Reading a nanobody interface with YchJ, round by round

The target was YchJ, a UPF0225 family protein from Nitrosophilus labii, possibly represented here by a single domain. Its site combined helices, strands and loops, with a hydrophobic patch bordered by charged and polar side chains. The binder was a 119-residue nanobody, numbered sequentially rather than by an antibody scheme. All structures and outcomes below were computed, so treat them as plausible but untested predictions.

Target sequence: MAPDALTLMKSRYCAYATGKVHYIIKTTHPDNSDYTEDTKRWKEDIALFCKNTDFLKLTVLQFIDGKEEAYVTFSAILSSGELKEKSRFLKKDGKWLYVDGEFN

Starting nanobody: QVQLVESGGGLVQAGGTLKLSCAASGSTNLLFEMAWYRQAPGKQRELVASINIVGSTDYADSVKGRFTISKDNAENTLYLRMNSLKPEDTAVYYCKAFNFTPLGSLHYWGQGTQVTVSS

Each round mutated the best nanobody so far, which I call the baseline.

1. Leu30→Ile changed a CDR1 residue that had no consistent contact with the target. Against the baseline, the predicted hold was neither firmer nor looser, and the mutation was not kept. Ile30 only grazed the target's Ser80, so rearranging a hydrophobic side chain at this edge probably changed little.

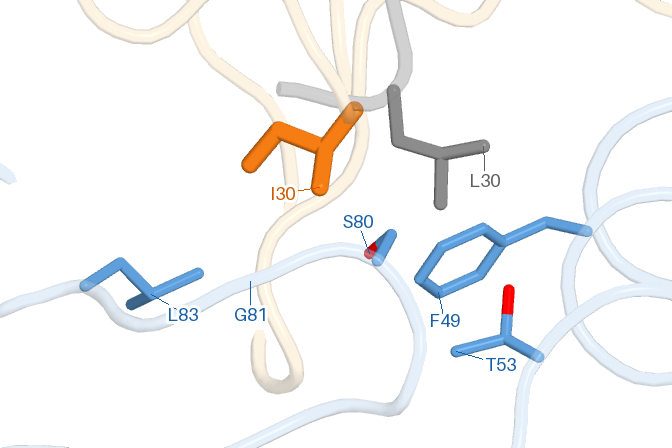
Leu30→Ile near target Phe49, Ser80 and Leu83, with the old side chain gray, the new one orange and target residues blue. Only one of the repeated predictions is pictured each time, with dashes for its possible hydrogen bonds; a bond that most other predictions lack is treated as absent in the text.

2. Pro102→Glu replaced a CDR3 proline nestled against the target's Tyr13, Phe55, Phe74, Leu78 and Leu83. It appeared highly detrimental to predicted binding and was dropped. The complex could not be modelled reliably, so Glu102's contacts were unknown. Burying a carboxylate among hydrophobic residues is costly, and losing the proline ring may also have loosened the loop.

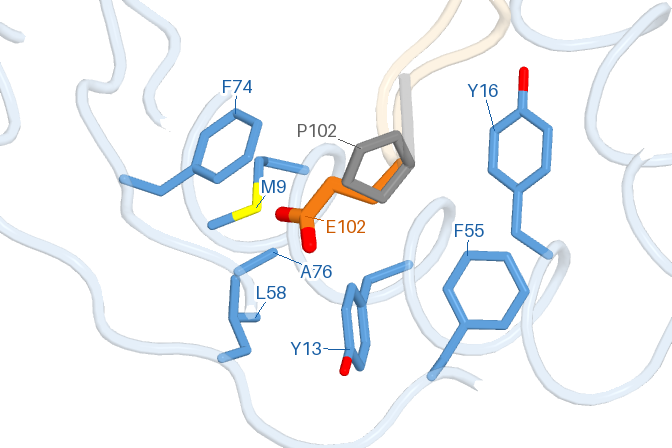
Pro102→Glu with target Tyr13, Phe55 and Phe74.

3. Leu103→Arg altered the next CDR3 residue, which lay against target Met9, Arg12, Tyr13, Phe74 and Tyr98 and hydrogen-bonded to Arg12 through its backbone. The prediction marked it as strongly affinity-reducing, and it was discarded. No dependable arrangement emerged. A long cation probably suited neither the hydrophobic pocket nor the neighbouring target arginine.

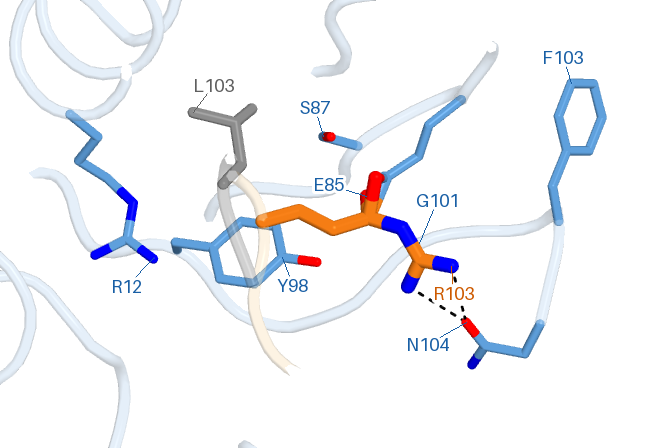
Leu103→Arg with target Arg12, Glu85 and Tyr98.

4. Gly104→Pro changed a CDR3 glycine that brushed the target's Arg12, Tyr16 and Tyr98. The modelled grip was far looser than the baseline's, so glycine stayed. The binding geometry became uncertain. Glycine can fit tight spaces and adopt backbone angles closed to proline, and either property could have mattered.

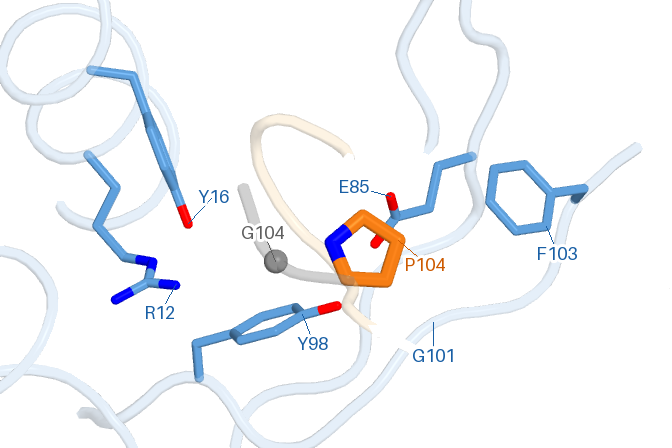
Gly104→Pro with target Arg12, Tyr16 and Tyr98.

5. Gly55→Asp and Ser105→Arg came together. Gly55 in CDR2 had no regular partner, while Ser105 in CDR3 hydrogen-bonded to target Asp34. The pair appeared beneficial to predicted binding and became the baseline. Arg105 formed salt bridges with target Asp34 and Asp45, whereas Asp55 stayed out of contact. Binder Phe100 also gained packing against target Tyr16, and binder Pro102 lost it against target Leu78. Charge complementarity was the likeliest explanation, although neither mutation was tested alone.

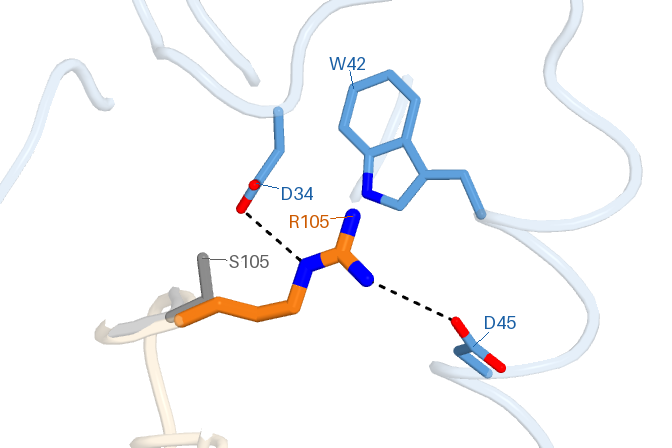
Ser105→Arg with target Asp34, Trp42 and Asp45.

6. Phe98→Arg and Asn99→Trp changed the start of CDR3, where Phe98 skimmed target Asp45 and Asn99 made no lasting contact. The pair was computed to be affinity-enhancing and was carried forward. Trp99 rested against target Phe103, and Arg98 lay at the fringe of target Asp34 and Asp45. Binder Val2 also reached Phe103, and binder Leu31 met target Asn52 and Ser80, while some other CDR1 contacts faded. Aromatic packing and extra positive charge near the aspartates may both have helped.

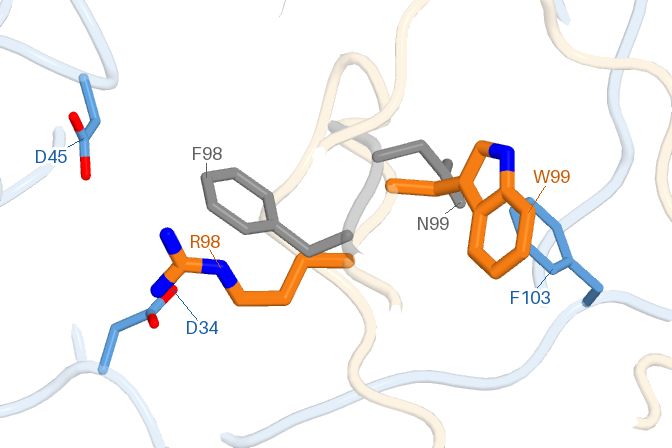
Phe98→Arg and Asn99→Trp with target Asp34, Asp45 and Phe103.

7. Leu30→Lys was paired with Leu103→Pro. Leu30 now lightly touched target Ser80, and Leu103 sat among target Met9, Arg12, Phe74, Phe89 and Tyr98. The predicted hold was much weaker than the baseline's, and both were dropped. Lys30 leaned on Ser80. Pro103 kept the backbone hydrogen bond to Arg12 and met target Phe74, Glu85 and Tyr98, but no longer reached Met9 or Phe89. An underfilled pocket seemed the likelier cause, though the effects could not be separated.

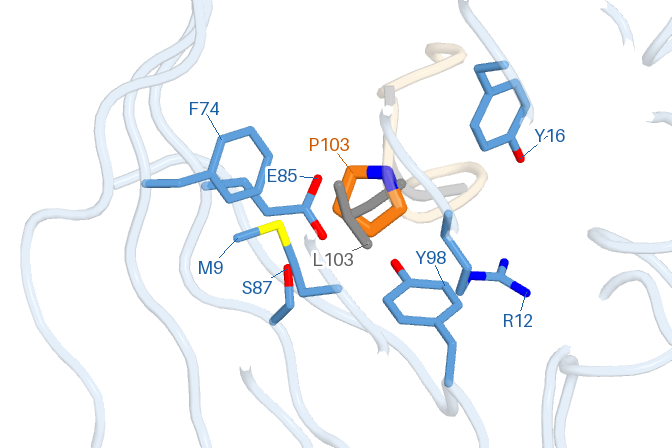
Leu103→Pro with target Met9, Arg12 and Phe74.

8. Leu103→Ser changed that same pocket-filling leucine by itself. It appeared detrimental to predicted binding and was not kept. Ser103 preserved the backbone bond to target Arg12 and added a hydrogen bond to target Glu85, but lost Met9 and Phe89. Binder Phe100 also lost packing against target Tyr16 and Ile46. The new polar contacts, including a salt bridge from binder Arg98 to target Asp34, apparently could not repay the lost hydrophobic burial.

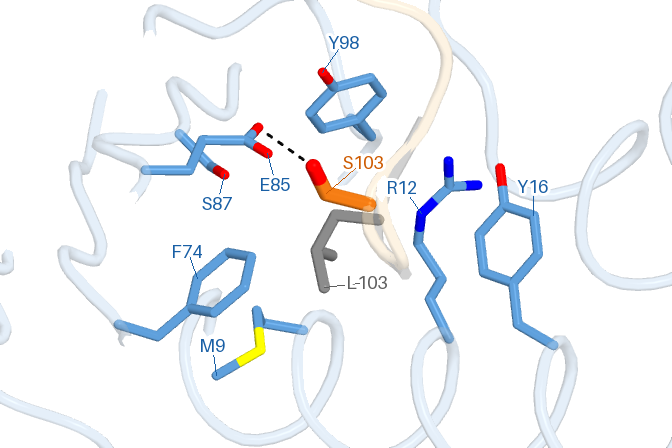
Leu103→Ser with target Met9, Phe74 and Glu85.

9. Thr101→Met and Arg105→Glu both fell in CDR3. Thr101 touched target Leu83, Glu85 and Phe103 and hydrogen-bonded to Glu85, while Arg105 bridged target Asp34 and Asp45. The model classed the pair as sharply affinity-reducing, leaving the baseline unchanged. Met101 lost the hydrogen bond and the Leu83 contact, and Glu105 traded the salt bridges for a like charge beside Asp34. Repulsion probably contributed, but the threonine's loss may have too.

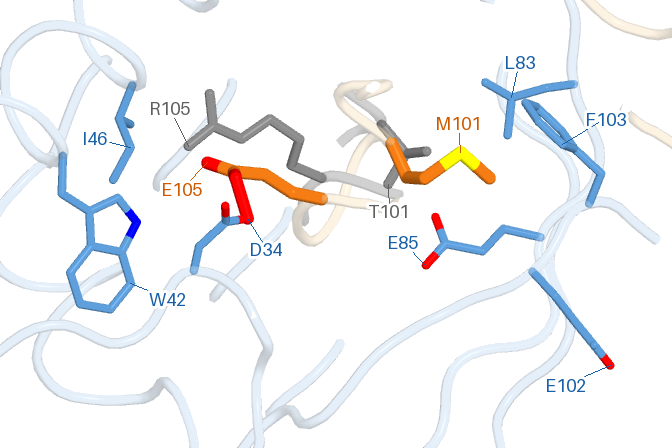
Thr101→Met and Arg105→Glu with target Asp34, Glu85 and Phe103.

10. Asn29→Leu replaced a CDR1 residue in marginal contact with target Ser80. The computed hold was about as firm as the baseline's, so asparagine stayed. Leu29 spread across target Ser80, Gly81, Leu83 and Phe103, and binder Leu30 gained a backbone-to-backbone hydrogen bond with Ser80. However, binder Leu31 lost its packing, and binder Ile53 left target Phe49. The gains and losses may simply have cancelled.

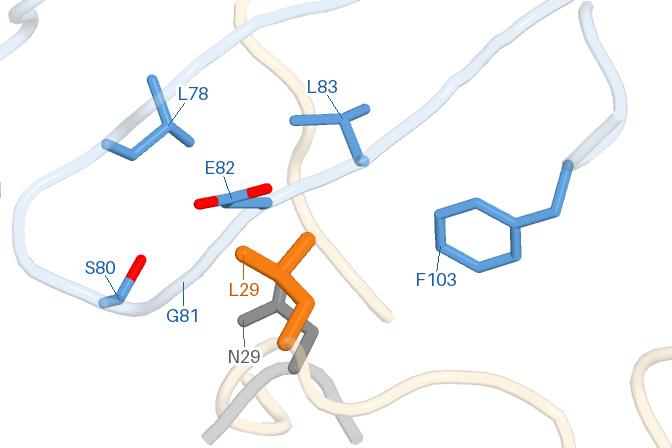
Asn29→Leu with target Ser80, Gly81, Leu83 and Phe103.

11. Gly104→Ala added a methyl group to the glycine lying close to target Arg12, Tyr16 and Tyr98. It appeared very harmful to predicted binding and was discarded. The model found no convincing placement for the nanobody. Since alanine fared like proline, this position probably either lacked room for a side chain or needed glycine's backbone freedom.

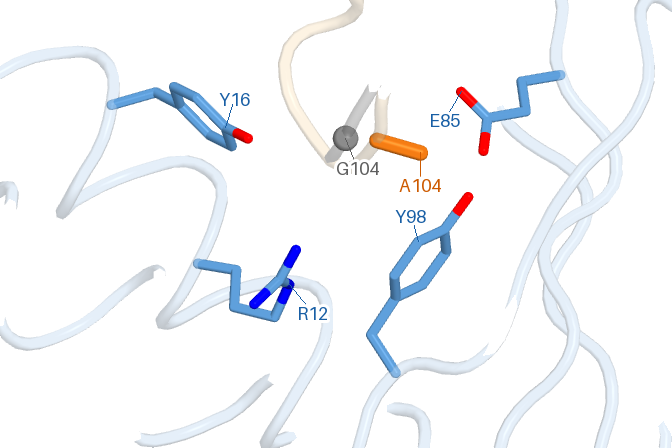
Gly104→Ala with target Arg12, Tyr16 and Tyr98.

12. Pro102→Ser and Gly104→Ser changed both the proline in the target's hydrophobic patch and the glycine near target Tyr16. The pair was predicted to be heavily affinity-reducing and was dropped. No contacts could be assigned with confidence. Serine would offer less hydrophobic surface than proline and more bulk than glycine, so either could have been responsible.

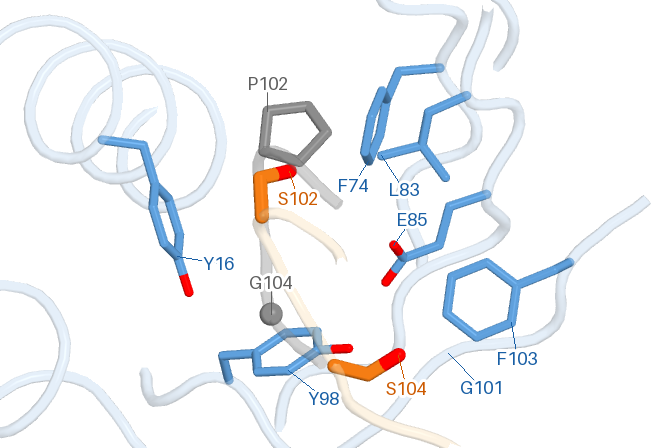
Pro102→Ser and Gly104→Ser with target Tyr16, Phe74, Leu83 and Tyr98.

13. Leu103→Lys came with Gly104→Ser, altering the leucine against target Met9 and Phe74 and the glycine beside target Arg12. Compared with the baseline, the expected hold was far looser, and neither was kept. The modelled complex was unreliable. Lysine may have repeated arginine's charge mismatch, but losing the glycine could have been enough on its own.

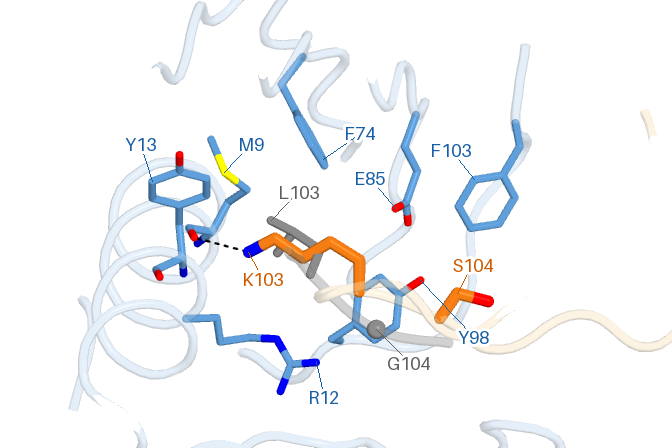
Leu103→Lys and Gly104→Ser with target Met9, Arg12 and Phe74.

14. Pro102→Trp was combined with His107→Tyr. Pro102 occupied the patch around target Phe55 and Phe74, while His107, later in CDR3, touched target Ser33 and hydrogen-bonded to Asp34. The pair appeared severely detrimental to predicted binding and was set aside. There was no trustworthy structure to inspect. Tryptophan may have been too large despite being hydrophobic, and tyrosine may have disturbed the Asp34 bond.

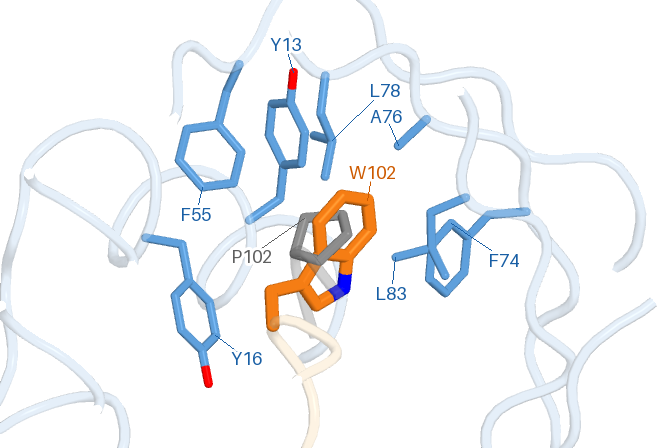
Pro102→Trp with target Tyr13, Phe55, Phe74 and Leu78.

15. Leu30→Arg returned to the CDR1 leucine that just reached target Ser80. It was modelled as affinity-enhancing and became the baseline. Arg30 lay against Ser80 with a backbone-to-backbone hydrogen bond, and binder Thr28 gained a hydrogen bond to the backbone of target Glu82. Arginine may have suited this polar edge and helped seat CDR1. The contacts did not fully explain it, since the same Ser80 bond appeared in round 10 without a net gain.

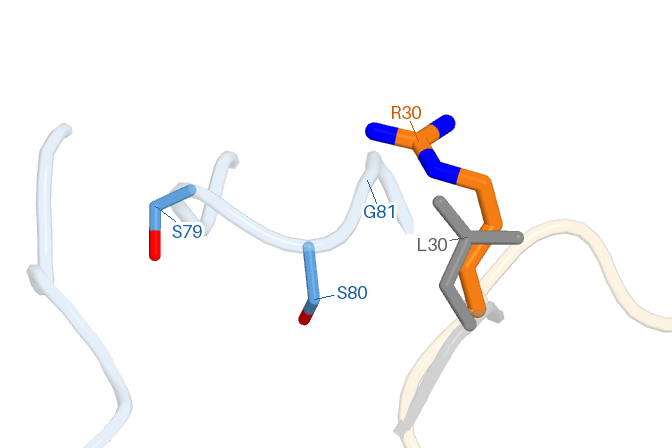
Leu30→Arg with target Ser79, Ser80 and Gly81.

16. Thr28→Val and Ile53→Phe changed the CDR1 threonine bonded to target Glu82 and a CDR2 isoleucine resting on target Leu48 and Phe49. The predicted hold was looser than the baseline's, and both were dropped. Val28 met target Phe103 but had no hydroxyl for hydrogen bonding, while Phe53 exchanged Phe49 for target Asn52. Binder Asn29 and Arg30 also lost their hydrogen bonds to target Ser80. Disruption of that polar network was a plausible cause, though either mutation could have driven it.

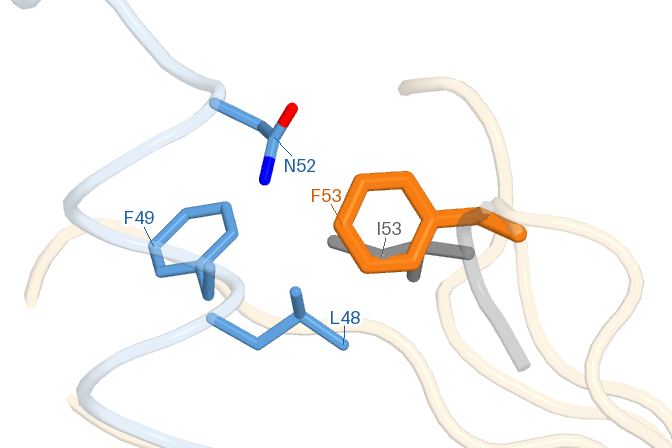
Ile53→Phe with target Leu48, Phe49 and Asn52.

The best design was the round 15 baseline, carrying Leu30→Arg, Gly55→Asp, Phe98→Arg, Asn99→Trp and Ser105→Arg. Its interface was modelled confidently, and it was predicted to bind far better than the starting nanobody.

Final nanobody: QVQLVESGGGLVQAGGTLKLSCAASGSTNRLFEMAWYRQAPGKQRELVASINIVDSTDYADSVKGRFTISKDNAENTLYLRMNSLKPEDTAVYYCKARWFTPLGRLHYWGQGTQVTVSS

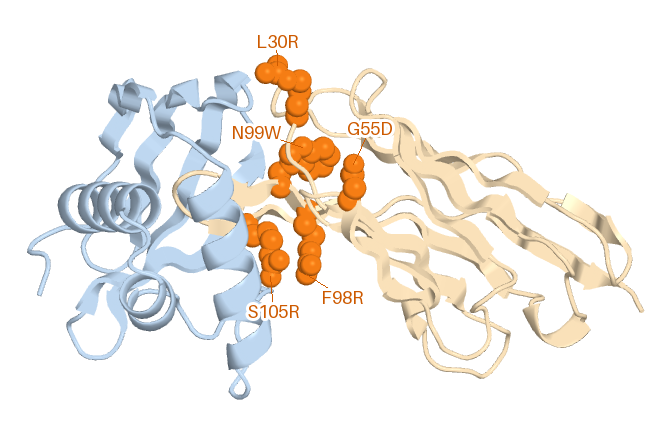
The final complex, with the target pale blue, the binder pale orange and side chains that differ from the start as orange spheres.

So what did this target want? The predictions favored an intact Pro102, Leu103 and Gly104 in the binder's CDR3: a compact ring against target Tyr13, Phe55 and Phe74, a leucine reaching target Met9 and Phe89, and then no side chain at all. Every variant that altered this stretch fared worse. Beside it, the best design kept Phe100 against target Ile46 and Phe49, and Thr101 hydrogen-bonded to target Glu85.

Around that core, the predictions favored designs with arginines at binder positions 98 and 105, facing target Asp34 and Asp45, and an aromatic at 99 against target Phe103, though these arrived in paired mutations. They also favored Arg30 and a CDR1 able to hydrogen-bond with target Ser80 and Glu82. They argued against charge in the hydrophobic pockets, a smaller residue at 103, any side chain at 104 and, less cleanly, an acid at 105 or extra hydrophobic contact bought at the cost of CDR1's hydrogen bonds.